# Nanobody mutations against Wallemia ichthyophaga 4a-hydroxytetrahydrobiopterin dehydratase

Target sequence: MAEIIPKLENYKQRDNSIERLYTFKGFRGAVKFINAVADECVKHNHHPTITNMYGHVRLNWLTHSTAQAVPGITSKDIELAWECNKAYQTAFGARPYNDRERELEGM

Starting nanobody, numbered sequentially along the chain: QVQLQESGGGLVQPGGSLRLSCAASGDILSSYSIGWYRQSPGKQRELVATILRGGVAFHVYSVKGRFTISRENAKNAWYLQMNSLKPEDTGVYYCHARPLPGRESWGQGTQVTVSS

A model of the two together, with the target as the first chain:
Amino acid sequence: MAEIIPKLENYKQRDNSIERLYTFKGFRGAVKFINAVADECVKHNHHPTITNMYGHVRLNWLTHSTAQAVPGITSKDIELAWECNKAYQTAFGARPYNDRERELEGM
Amino acid sequence: QVQLQESGGGLVQPGGSLRLSCAASGDILSSYSIGWYRQSPGKQRELVATILRGGVAFHVYSVKGRFTISRENAKNAWYLQMNSLKPEDTGVYYCHARPLPGRESWGQGTQVTVSS
């Protein structure tokens, strides 16, 4: 039986990674989001490259070692990206996020 | 803890289709992510597609639109429908399951060969 499968929003695939730019009205919202990302990383013992410039946070997910010793995209990367999207949406309410800056500044 | 077995591989011409199946010998709990990886000749194993524990699916760019991962919980199984196959899809395909916490499981692989 086929099920409706939700998709990972707003992530782009690079050669060996996936990444998304998250935007915020200001630095305080960005830092609050980074702390939420850290919480997810501890739960999964897996970490992204985090780049922050004022109200922008780029997460880049890549697995550097796997059971097959291949740097690349694994299910851990996809799962963490999904959880971080949920954390972002929760911080800005139930309305679907579309990267518009005006919605970020309540943080 | 779960044991995985792939089936459905084989030889197919470019443009053809194959459907891979993965059967699990233990309970695949809702806490497992499941997926397919492949290893092409001379290359390392790479992700093809996955369904996360929450039901979210992801397909790598090279197969998006051509391959579809699906899951059938009642049969303790998942599948990879491969359409519009290309020679670069040739490789050994492995099914994969990952709990949290716990040890991930791999199948032994099934050969897919796309050649005219």

All structures and binding changes here are computed from predicted interfaces rather than measured.

## Design 1: Gly55→Trp and Arg98→Gln

With Gly55→Trp and Arg98→Gln, predicted binding is weaker than for the starting nanobody. In CDR3, Arg98 hydrogen-bonds to target Ser75, lies against Lys76 and forms a salt bridge with Glu79, whereas the shorter, neutral glutamine only grazes the first two. In CDR2, Trp55 gains contact with target Trp82, which may not make up for that loss.

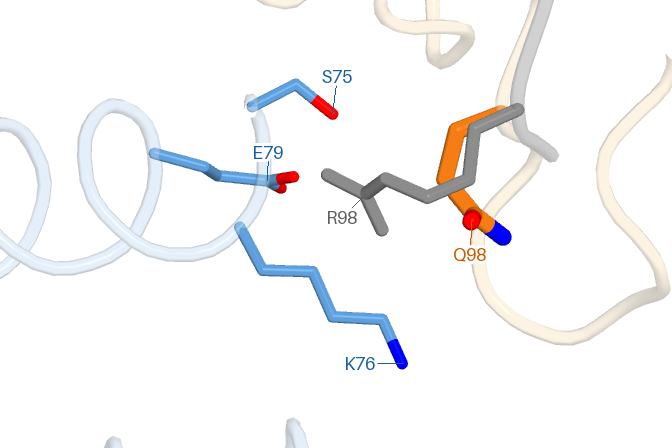
Arg98→Gln beside target Ser75, Lys76 and Glu79, with the old side chain gray, the new one orange and target residues blue. In every panel, a dashed line is a polar contact in that particular model; only those that persist from model to model count as bonds in the text.

## Design 2: Arg53→Ser and Phe58→Val

Pairing Arg53→Ser with Phe58→Val in CDR2 also reduces predicted binding. Phe58 spans a hydrophobic patch of target Leu8, Ile18 and Ile78, but valine reaches only Ile78. Ser53 replaces a salt bridge to target Glu79 with a hydrogen bond. The nanobody shifts, and its Ala57 loses a backbone hydrogen bond to target Pro6.

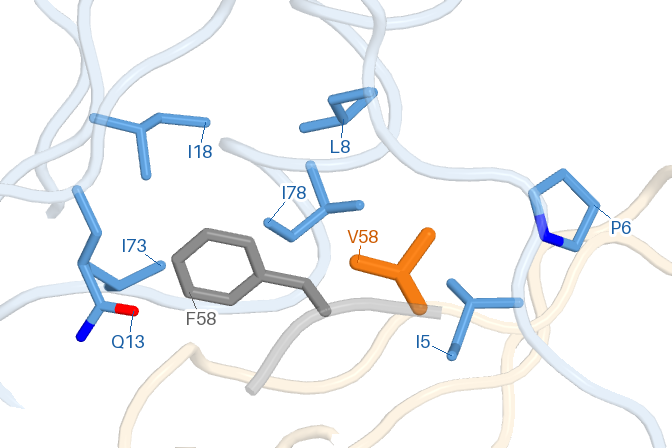
Phe58→Val with target Leu8, Ile18 and Ile78.

## Design 3: Thr50→Ser and Phe58→Val

Thr50→Ser together with Phe58→Val is predicted to be severely damaging. The complex is too uncertain for new contacts to be read. Both original CDR2 side chains touch target Ile78, so shrinking them together plausibly removes too much nonpolar surface around it.

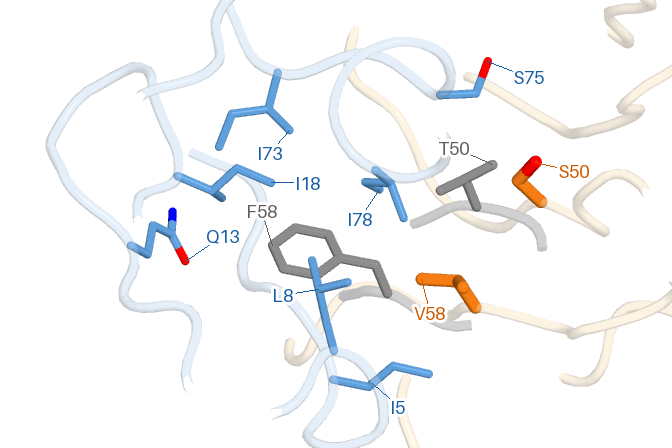
Thr50→Ser and Phe58→Val near target Ser75, Ile78 and Leu8.

## Design 4: Phe58→Leu and Leu100→Phe

The modelled interface deteriorates sharply with Phe58→Leu and Leu100→Phe, again leaving no reliable binding arrangement. Leucine is hydrophobic but may fit the target's Leu8 patch less well than a flat ring. The change in CDR3, where Leu100 rests against target His44, could also be responsible.

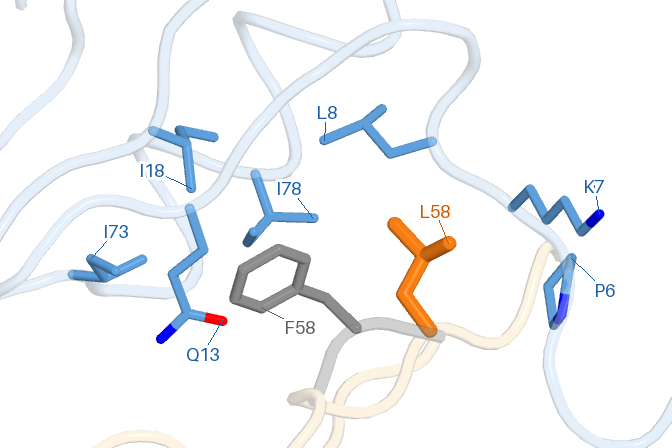
Phe58→Leu among target Leu8, Ile18 and Ile78.

## Design 5: Leu52→Val and Gly54→Trp

Predicted binding is stronger with Leu52→Val and Gly54→Trp, making this the best design so far. Val52 keeps leucine's contacts with target Ile78 and Glu79 but gives up Trp82. Where Gly54 had no consistent contact, tryptophan covers target Glu79, Trp82 and Glu83, and the nanobody's Arg53 switches its salt bridge from Glu79 to Glu83. The pair may fit this helix better, though neither mutation can be credited alone.

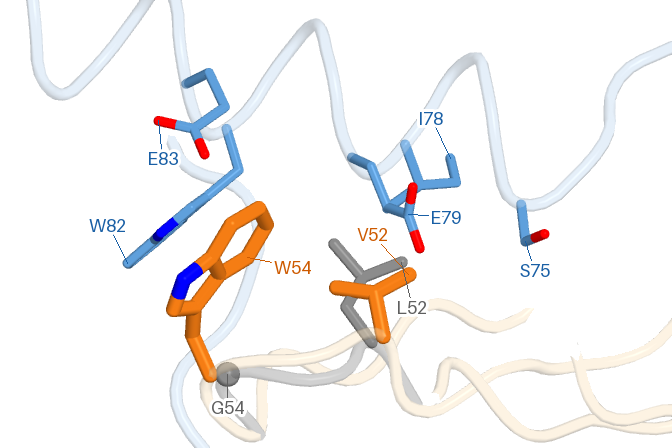
Leu52→Val and Gly54→Trp against target Ile78, Glu79, Trp82 and Glu83.

## Design 6: Thr50→Glu

Added to design 5, Thr50→Glu makes predicted binding much weaker. Threonine sits against target Ile78, while glutamate touches Ser75 instead, and the nanobody's Arg53 loses its salt bridge to target Glu83. Placing a carboxylate beside a hydrophobic side chain, close to the target's acidic Glu79, is probably costly.

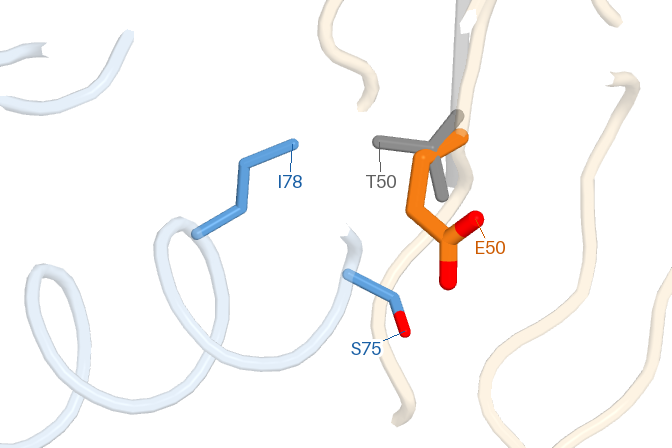
Thr50→Glu beside target Ser75 and Ile78.

## Design 7: Val56→Thr

Val56→Thr in CDR2 is predicted to be damaging relative to design 5. Threonine retains valine's contacts with target Pro6, Lys7, Leu8 and Trp82, and even adds a hydrogen bond to Trp82. The two side chains are similar in shape, so the likely cost is burying a hydroxyl in largely nonpolar surroundings.

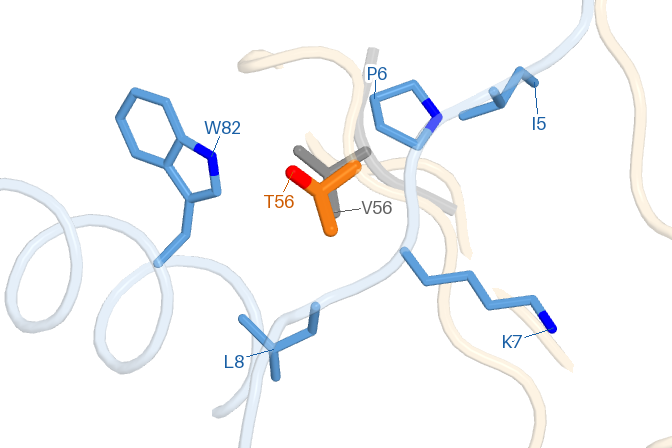
Val56→Thr with target Pro6, Lys7, Leu8 and Trp82.

## Design 8: Val52→Ile and Val56→Trp

Enlarging two side chains through Val52→Ile and Val56→Trp weakens predicted binding. Ile52 extends to target Trp82, but Trp56 loses valine's contacts with target Lys7 and Leu8. The backbone hydrogen bond from the nanobody's Ala57 to target Pro6 also disappears, suggesting that the extra bulk keeps CDR2 from seating closely.

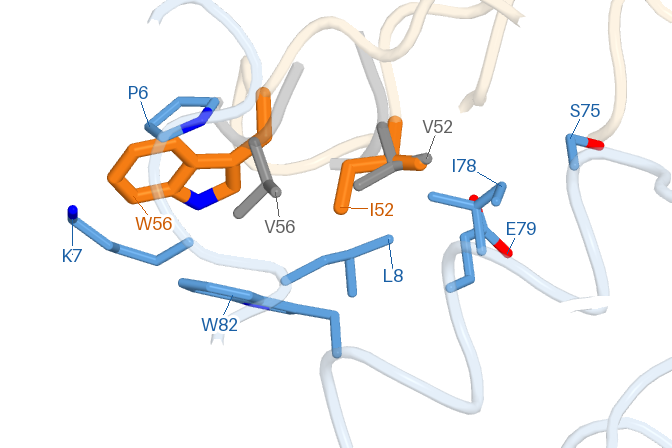
Val52→Ile and Val56→Trp near target Pro6, Leu8, Ile78 and Trp82.

## Design 9: Trp54→Ala

Trp54→Ala improves the modelled interface, and this replaces design 5 as the best design so far. Alanine touches only target Trp82, giving up tryptophan's contacts with Glu79 and Glu83, while the nanobody's Arg53 returns its salt bridge from Glu83 to Glu79. The large ring is evidently dispensable, and a small side chain may let the loop settle more comfortably.

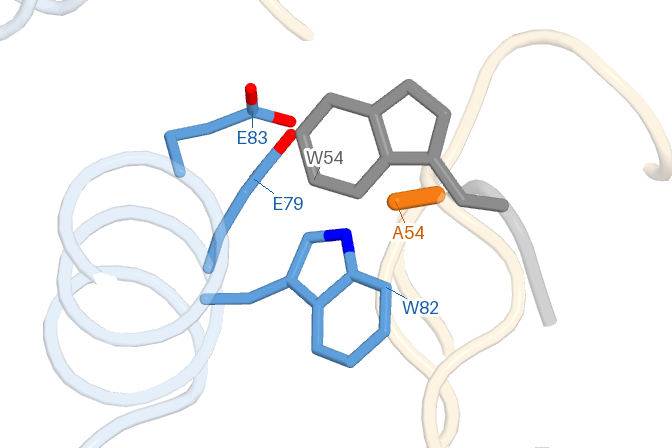
Trp54→Ala beside target Glu79, Trp82 and Glu83.

## Design 10: Arg98→Tyr

Arg98→Tyr leaves predicted binding essentially unchanged, so design 9 stays. Tyrosine still lies against target Lys76 but lacks arginine's hydrogen bond to Ser75 and salt bridge to Glu79. New contacts with Glu79, from the nanobody's Leu100 and Arg53 backbone, may compensate. The salt bridge from position 98 therefore looks optional in this setting.

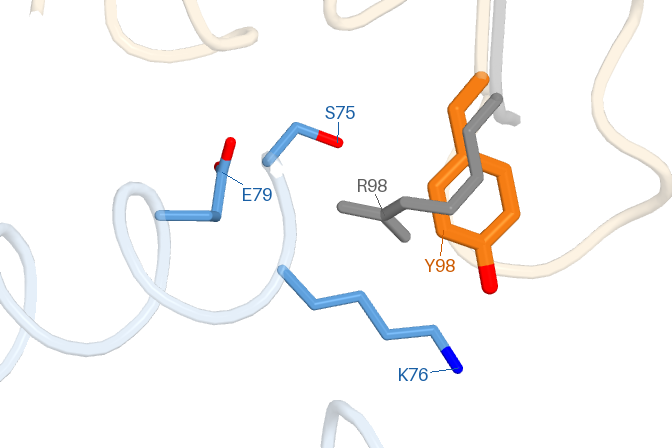
Arg98→Tyr with target Ser75, Lys76 and Glu79.

## Design 11: Ala54→Val and Phe58→Tyr

The combination of Ala54→Val and Phe58→Tyr is predicted to be tolerated, without displacing design 9. Val54 touches target Trp82 just as alanine does. Tyr58 keeps target Leu8 and Ile78, trading contact with Ile18 for a hydrogen bond to Gln13. Retaining the aromatic ring probably preserves most of the packing.

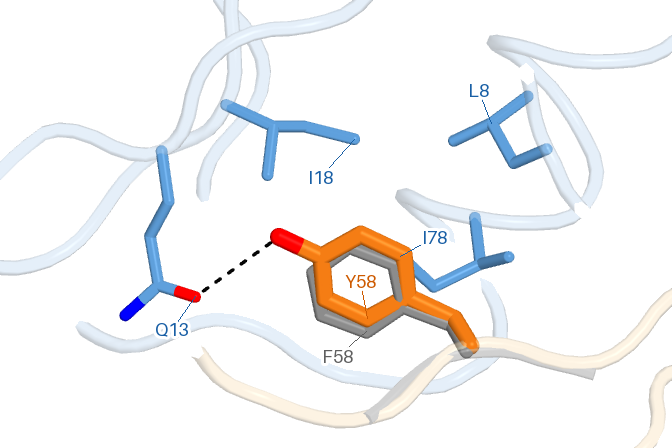
Phe58→Tyr among target Leu8, Gln13, Ile18 and Ile78.

## Design 12: Tyr32→Arg and Val56→Pro

Predicted binding is improved by Tyr32→Arg and Val56→Pro, giving a new best design so far. In CDR1, Tyr32 has no lasting contact, and arginine only brushes target Lys43 and Glu79. Its neighbor Ser33, however, now hydrogen-bonds to target Ser75 and touches Glu79, while the nanobody's Arg53 loses its salt bridge there.

Pro56 keeps valine's contacts with target Lys7, Leu8 and Trp82, though not Pro6. Proline is compact and nonpolar, and may stiffen CDR2 in a useful shape, but the two mutations' contributions cannot be separated.

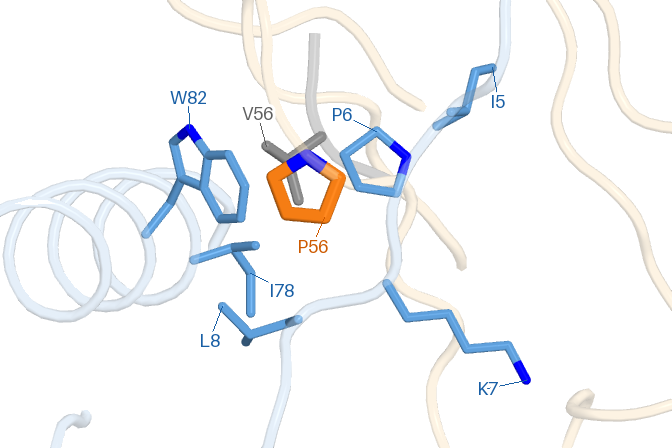
Val56→Pro beside target Lys7, Leu8 and Trp82.

## Design 13: Phe58→Ile and His59→Trp

Against design 12, Phe58→Ile with His59→Trp greatly reduces predicted binding. Ile58 touches target Leu8 and Ile78 but loses the ring's contacts with Gln13 and Ile18. In CDR2, His59 has a backbone hydrogen bond to target Gln13, whereas Trp59 merely skims Ile5. The salt bridge between the nanobody's Arg71 and target Glu3 also goes, suggesting a wider disturbance.

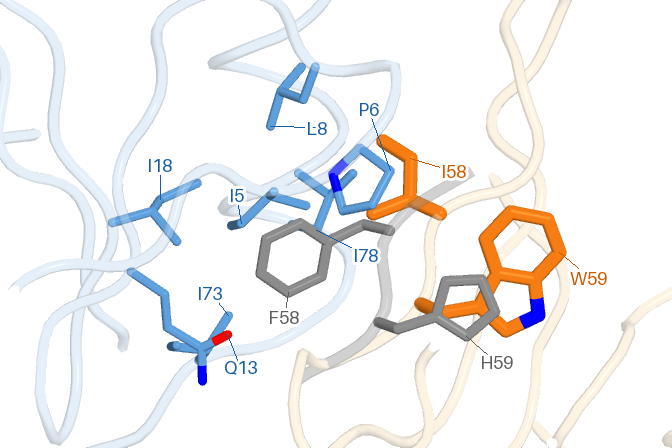
Phe58→Ile and His59→Trp near target Ile5, Leu8, Gln13, Ile18 and Ile78.

## Design 14: Thr50→Gln and Arg98→Tyr

The modelled interface deteriorates with Thr50→Gln and Arg98→Tyr. Gln50 keeps threonine's contacts with target Ser75 and Ile78 and adds a hydrogen bond to Ser75. Tyr98 gives up the salt bridge to target Glu79 but hydrogen-bonds to His44. Meanwhile, the nanobody's Ser33 loses its hold on Ser75 and Glu79. Since Tyr98 is tolerated in design 10, suspicion falls on the longer glutamine, although the surrounding sequence now differs.

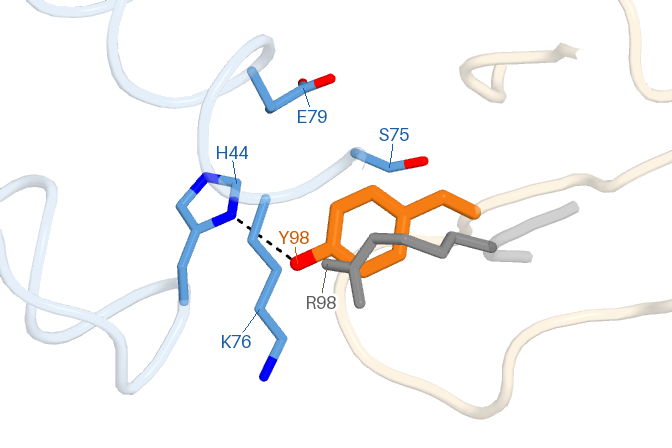
Arg98→Tyr with target His44, Ser75, Lys76 and Glu79.

## Design 15: Phe58→Tyr and His59→Ser

With Phe58→Tyr and His59→Ser, predicted binding is about the same, and design 12 is retained. Tyr58 again exchanges contact with target Ile18 for a hydrogen bond to Gln13, while touching Leu8 and Ile78. That bond may offset the one to Gln13 lost at position 59, where serine makes no persistent contact.

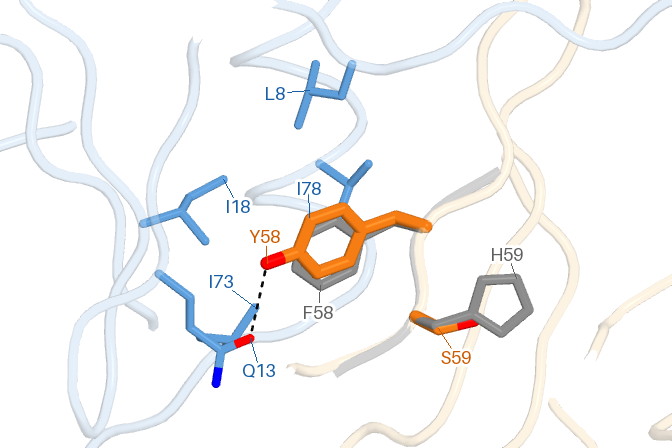
Phe58→Tyr beside target Leu8, Gln13, Ile18 and Ile78.

## Design 16: Val52→Ile and Pro56→Asn

Val52→Ile plus Pro56→Asn is predicted to be damaging. Ile52 again reaches target Trp82, but Asn56 keeps only Trp82 and loses proline's contacts with Lys7 and Leu8. The salt bridge from the nanobody's Arg71 to target Glu3 also breaks. A polar side chain at 56 looks unsuitable, as in design 7, though Ile52 may share the cost.

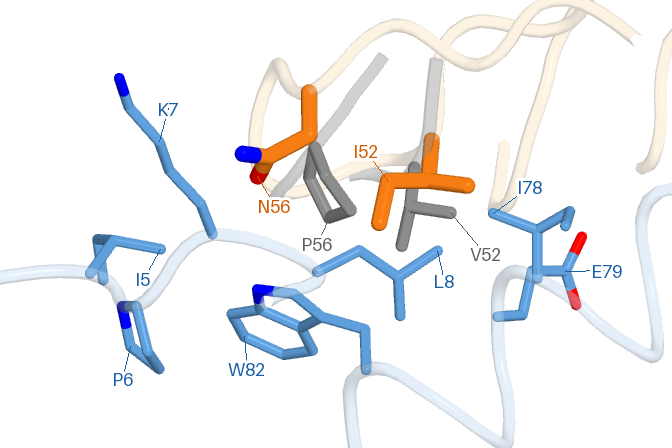
Val52→Ile and Pro56→Asn near target Lys7, Leu8, Ile78 and Trp82.

## What this target wants from a binder

Design 12 is the best overall, carrying Tyr32→Arg, Leu52→Val, Gly54→Ala and Val56→Pro. Its predicted binding is much stronger than that of the starting nanobody, and its interface is modelled with confidence.

Final sequence: QVQLQESGGGLVQPGGSLRLSCAASGDILSSRSIGWYRQSPGKQRELVATIVRAGPAFHVYSVKGRFTISRENAKNAWYLQMNSLKPEDTGVYYCHARPLPGRESWGQGTQVTVSS

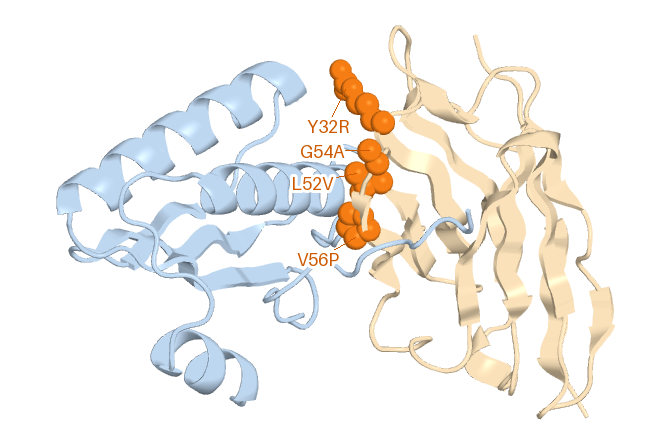
The final complex, with the target pale blue, the nanobody pale orange and side chains that differ from the start as orange spheres.

The predictions favor close CDR2 packing around target Ile78, Trp82 and the nearby loop residues. Nanobody position 58 appears to need an aromatic ring, either phenylalanine or tyrosine: every design with valine, leucine or isoleucine there fares worse, although each has a second mutation. Position 56 suits a compact nonpolar residue, proline or valine, against target Lys7, Leu8 and Trp82. Threonine is favored at 50 and valine at 52, both beside target Ile78, and alanine is preferred to tryptophan at 54.

Polar contacts surround this core. The nanobody's Ser33 and Arg98 engage target Glu79, Ser33 and Tyr37 hydrogen-bond to Ser75, and backbone atoms of Ala57, His59 and Tyr61 bond to target Pro6 and Gln13. Position 98 can accept tyrosine, at least in one setting.

The predictions argue against glutamate at 50, polar side chains at 56, and enlarging 52 and 56 together. An added hydrogen bond or a larger contact area does not by itself improve predicted binding to this surface.